# Mutations in a minibinder against a Bacillaceae NUDIX domain-containing protein

The target was a NUDIX domain-containing protein from Bacillaceae.

Target sequence: MTHQTTVVWGQHPVRLKWQRSKLIGNKDTVTSVHGCCFHEGKILLVKVKKRGFNLPGGHIEGNETPEEALHREVFEEGSVKGKATYIGAIEVNHEENPYFDPNGKYPIIGYQLFYRLDIEECHTFQRKHETTTRIWMEPEEVPYVIDDHDIIHSIIEEAKMVKSVY

Starting binder sequence: MNVDPLLDKGGGYTFADTFAVFMAYLAEQGIDPKKLSRAELQRRHRAFLPLAFARLDEEEAKRRARQ

All structures and binding effects described here were computed, and would need to be confirmed by experiment.

## Round 1: Y to F at position 13, R to A at position 64

Binder Y13, in the strand, lay against target T133 and paired its backbone with R134 and W136; binder R64, in helix 2, had no lasting contact. Predicted binding was essentially unchanged, and neither mutation was kept. F13 made the same contacts, suggesting that the hydroxyl mattered little.

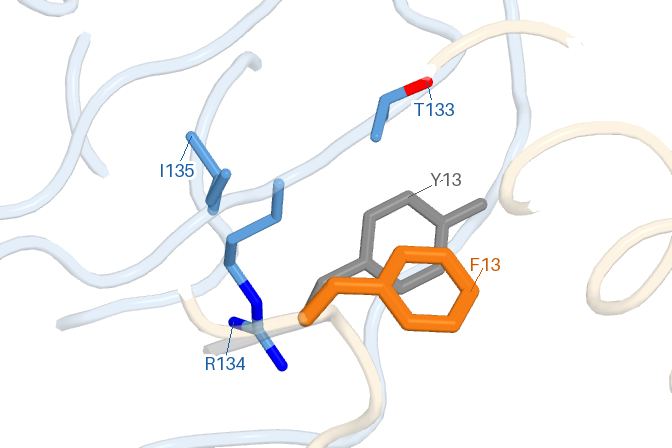
Y to F at position 13, with the old side chain gray, the new one orange, and target T133, R134 and I135 blue. Dashes in these pictures mark polar contacts in a single prediction; the description keeps to bonds found in a majority of the models.

## Round 2: G to S at position 12

Binder G12, in the strand, only grazed target R134. The mutation was favored by the calculation and carried forward. S12 rested against target F125 and R134 and hydrogen-bonded to the latter, while binder N2 and V3 engaged target C122. Although binder G11 lost a backbone hydrogen bond, the small polar side chain probably helped seat the strand.

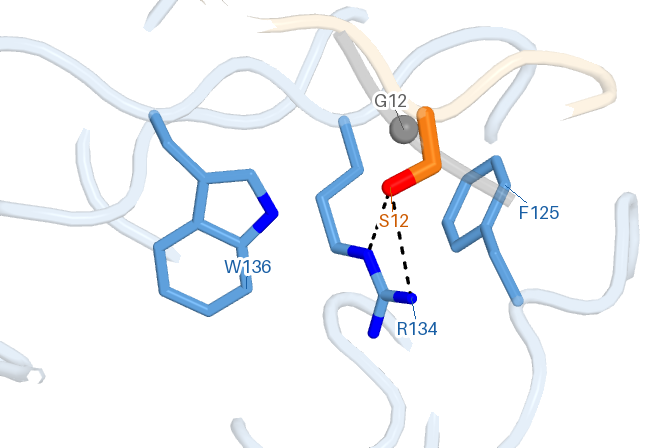
G to S at position 12, with target F125, R134 and W136.

## Round 3: R to F at position 46

Binder R46, in helix 2, hydrogen-bonded to the backbone of target P143 and touched Y144. Predicted binding was greatly reduced, and arginine was retained. F46 contacted target Y144 and V145, but its ring could not donate a hydrogen bond, a likely part of the cost.

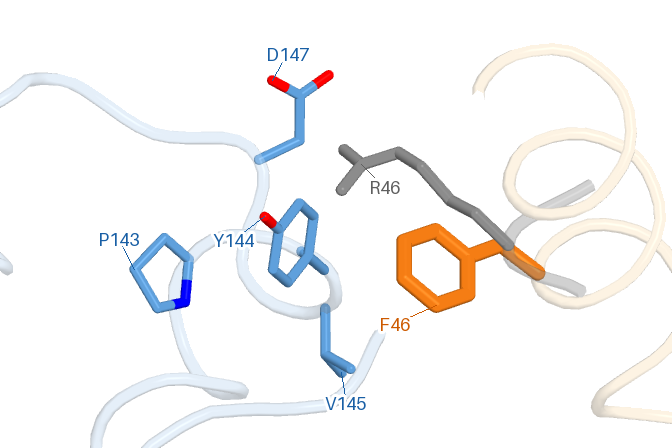
R to F at position 46, with target P143, Y144, V145 and D147.

## Round 4: P to G at position 5

Binder P5, in the N-terminal loop, sat against target H39, C122 and W136, its backbone hydrogen-bonded to W136. The variant was a poorer predicted binder and was dropped. G5 held no stable contact, the binder shifted, and its N2 and V3 released target C122. Flexible glycine probably loosened the loop.

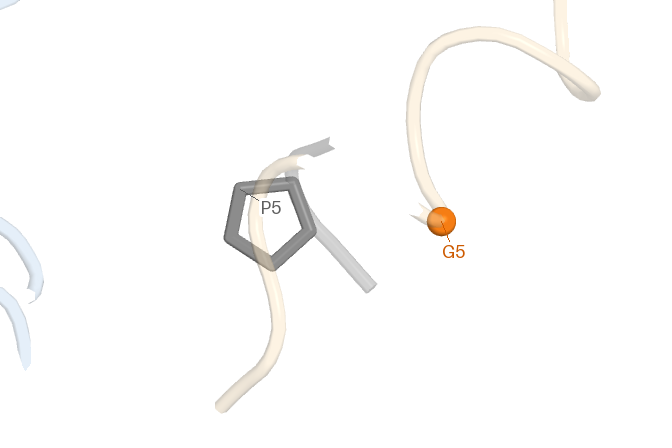
P to G at position 5, with the old binder superimposed on the new pose.

## Round 5: D to W at position 57

Binder D57, in helix 2, formed a salt bridge with target R127. The calculation disfavored the mutation, so aspartate stayed. W57 leaned on the same arginine, but aromatic contact apparently did not make up for the lost charge pair.

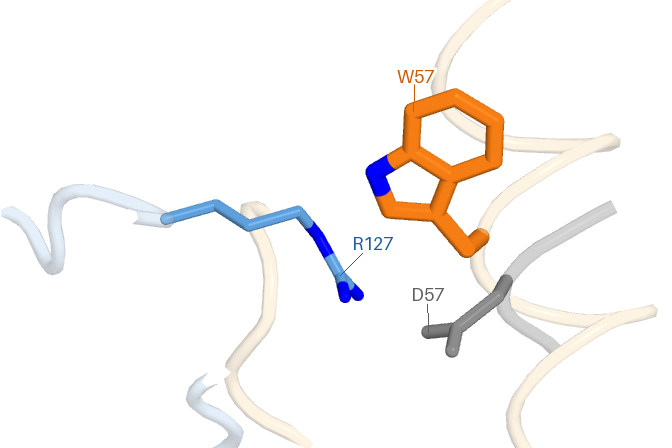
D to W at position 57, with target R127.

## Round 6: P to L at position 5

Leucine replaced the binder proline that contacted target H39, C122 and W136. This was predicted to be deleterious and was not adopted. L5 touched only target C122, and binder N2 and V3 lost their hydrogen bonds to that residue. Hydrophobicity alone seemed a poor substitute for proline's constrained ring.

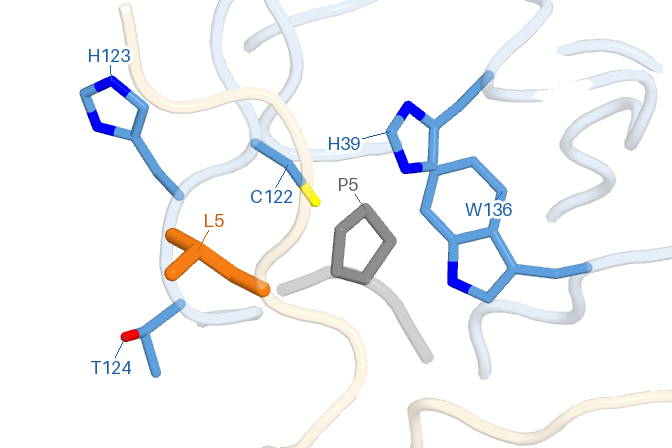
P to L at position 5, with target H39, C122, H123, T124 and W136.

## Round 7: T to L at position 18

Binder T18, in helix 1, scarcely reached target I135. Predicted binding was greatly improved, making this the best design so far. L18 packed against I135, probably filling a hydrophobic gap that the shorter, polar threonine had left. Binder F19 and H45 also gained contacts with target Y144, while binder Q42 traded a hydrogen bond to Y144 for contact with P143.

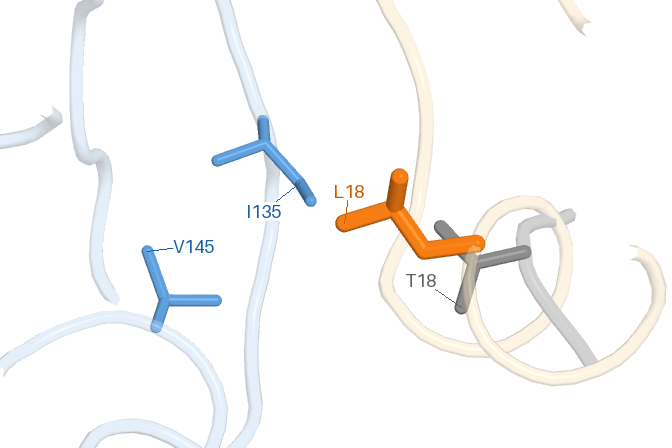
T to L at position 18, with target I135 and V145.

## Round 8: P to D at position 5

Binder P5 still lay against target H39, C122 and W136. The aspartate variant was expected to be a much weaker binder and was discarded. D5 found no lasting partner, and binder V3, L6 and D8 lost contacts, although binder E60 gained a salt bridge to target R127. Again, the loop appeared to rely on proline's shape.

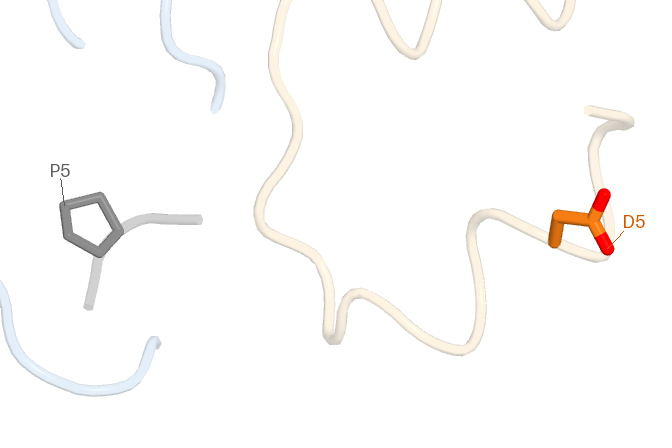
P to D at position 5, with the old binder overlaid on the new pose.

## Round 9: G to R at position 11, A to P at position 20

Binder G11, in the loop, paired its backbone with target R134; binder A20, in helix 1, had no persistent contact. The combination was predicted to be neutral and was not kept. R11 preserved the pairing and touched target T133, but approached the like-charged R127, and binder V3, P5 and F53 lost contacts. Binder P20 did not engage the target. Gains and losses may have cancelled.

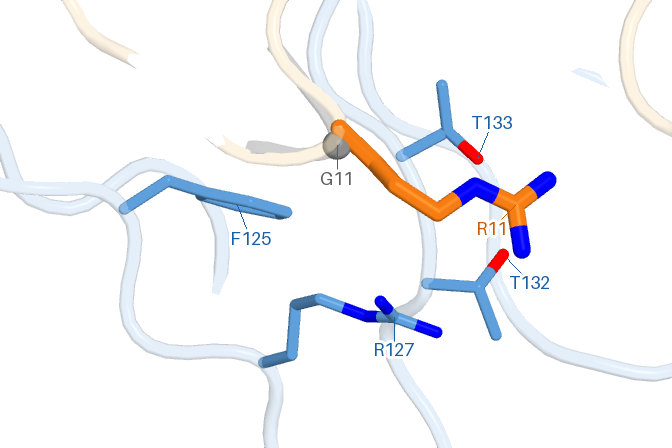
G to R at position 11, with target F125, R127, T132 and T133.

## Round 10: R to H at position 46

Binder R46 now ran along target Y144, V145, I146 and D147 while hydrogen-bonding to the P143 backbone. Predicted binding was reduced, and arginine stayed. H46 kept all these contacts, so they did not explain the result, though binder S12 lost a hydrogen bond to target W136. Mostly uncharged histidine may have suited the acidic target residues D147 and D148 less well.

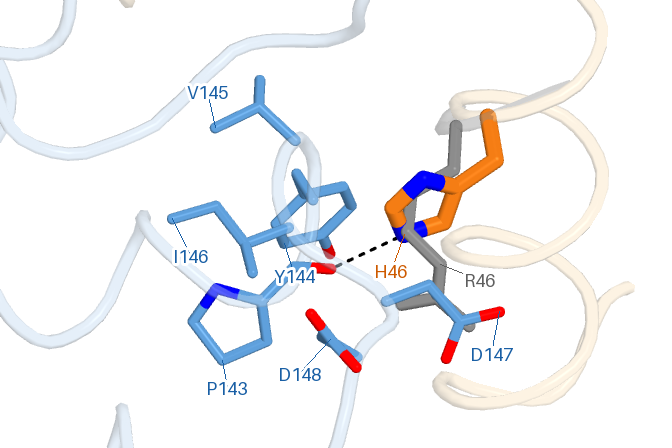
R to H at position 46, with target P143 through D148.

## Round 11: L to Y at position 18

Binder L18 rested on target I135. Tyrosine was strongly disfavored by the calculation and was rejected. Y18 reached target F53 and V145 as well as I135, but the binder moved, and its V3 and P5 lost contacts while its L7 and F53 gained others. The ring was probably too large for a space that suited leucine.

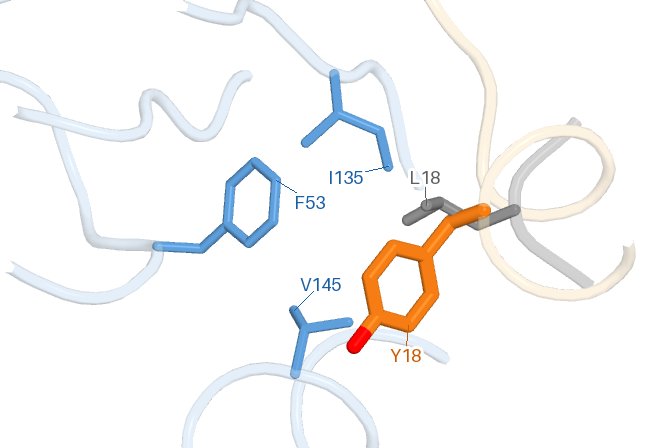
L to Y at position 18, with target F53, I135 and V145.

## Round 12: G to R at position 11, R to I at position 38

Binder G11 shared a backbone hydrogen bond with target R134, and binder R38, in helix 2, only brushed target Y144. The variant was a far better predicted binder and became the best design so far.

R11 kept the backbone bond, hydrogen-bonded to target T133, and lay against F125 and R127 despite the latter's like charge. Binder I38 remained marginal to the interface. Binder E60 gained a salt bridge to target R127, while binder V3 and P5 lost contacts. Neither mutation was tested alone, and R11 had been neutral alongside P20, so the gain could be assigned only to the pair.

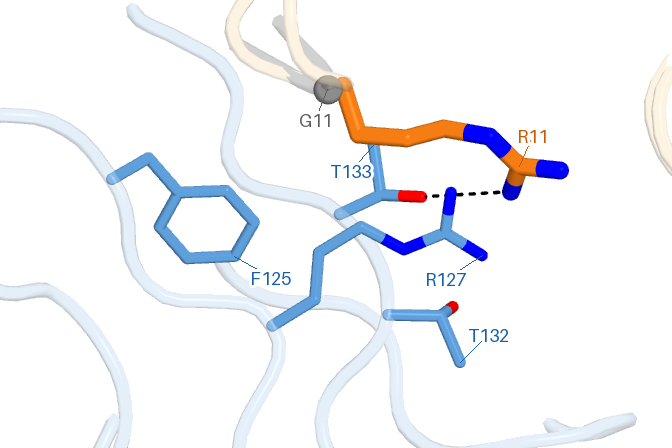
G to R at position 11, with target F125, R127, T132 and T133.

## Round 13: F to N at position 15, Q to Y at position 42

Binder F15, in helix 1, paired its backbone with target W136 and nestled against M137, E141 and Y144. Binder Q42, in helix 2, touched target P143 and Y144. Predicted binding was sharply reduced, and both mutations were dropped. N15 kept only the W136 and M137 contacts, and Y42 exchanged P143 for E141. Loss of the phenylalanine ring was a plausible cause, though it was not isolated.

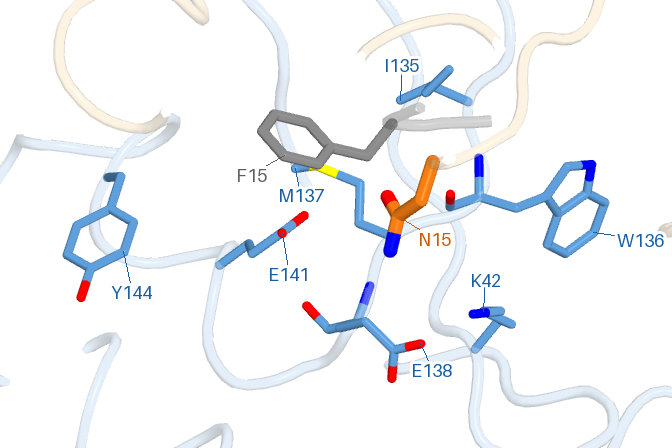
F to N at position 15, with target residues including W136, M137, E141 and Y144.

## Round 14: R to F at position 11, T to V at position 14

Binder R11 engaged target F125, R127, T133 and R134, whereas binder T14, in the strand, only skimmed target K42, I135 and W136. The pair was predicted to be highly deleterious and was discarded. The variant could not be placed reliably on the target, leaving no contacts to explain the result or separate the mutations.

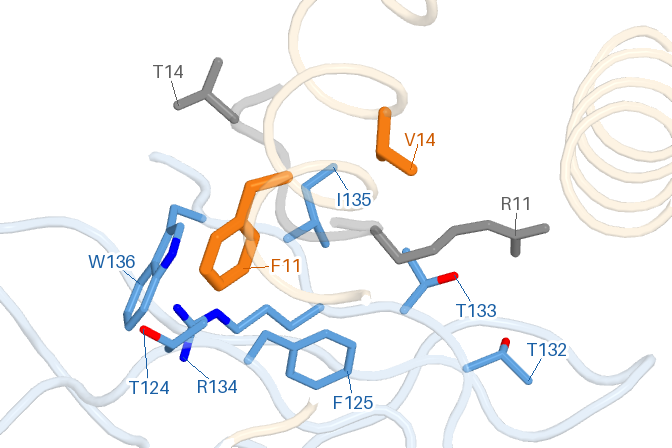
R to F at position 11 and T to V at position 14, overlaid on the earlier design's pose, with target T124, F125 and T132 through W136.

## Round 15: S to D at position 12, Q to M at position 42

Binder S12 touched and hydrogen-bonded to target R134, and binder Q42 lay on target P143 and Y144. Predicted binding was about unchanged, so the best design so far stood. D12 formed a salt bridge with target R134, hydrogen-bonded to W136 and touched F125, while M42 kept the glutamine's contacts. Binder R11 lost its hold on target F125 and T133, perhaps offsetting these gains.

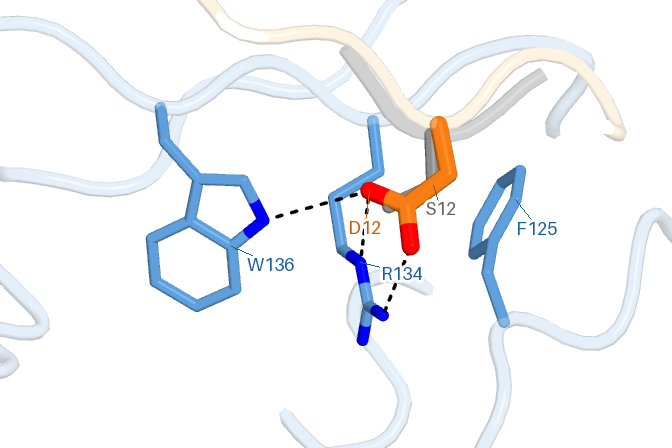
S to D at position 12, with target F125, R134 and W136.

## Round 16: F to M at position 19, R to L at position 46

Binder F19, in helix 1, contacted target Y144. Binder R46 hydrogen-bonded to target P143, lay along Y144 through D147, and formed salt bridges with D147 and D148. The variant was expected to be a far weaker binder and was not kept. Both new side chains preserved the packing, but L46 made none of the polar bonds. That loss probably mattered, although a contribution from M19 could not be excluded.

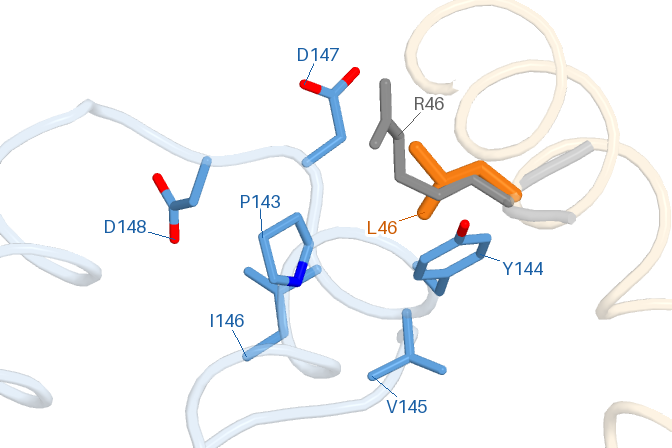
R to L at position 46, with target P143 through D148.

## The final design and what the predictions favored

The best design overall came from round 12 and was a far better predicted binder than the start, with a confidently modelled interface. It carried G to R at position 11, G to S at position 12, T to L at position 18 and R to I at position 38.

Final binder sequence: MNVDPLLDKGRSYTFADLFAVFMAYLAEQGIDPKKLSIAELQRRHRAFLPLAFARLDEEEAKRRARQ

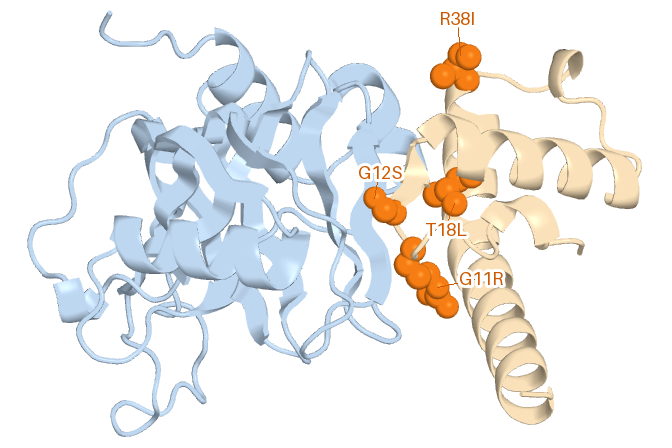
The final complex, with the target pale blue, the binder pale orange and side chains that differ from the start as orange spheres.

The predictions favored a binder whose backbone at positions 11, 13 and 15 paired with target R134 and W136. Along this stretch they favored a small polar residue over glycine at 12, accepted tyrosine or phenylalanine at 13, and favored arginine at 11 together with isoleucine at 38.

Beside the strand, they favored nonpolar packing: leucine at binder position 18 against target I135, and probably an aromatic ring at 15 against target M137 and Y144. Binder F19, Q42 and H45 also surrounded Y144, while binder L49 and F53 covered target F53. Arginine was preferred at binder position 46, where it could reach both the target P143 backbone and the acidic D147 and D148. An acidic partner for target R127, binder D57 earlier and E60 finally, also appeared useful.

Changes to avoid, by these predictions, were an uncharged residue at 46, a bulky aromatic at 18 or 57, and the paired mutations at 15 and 42 or at 11 and 14. Every replacement of binder P5 was also disfavored, although that proline was no longer among the main contacts of the final design.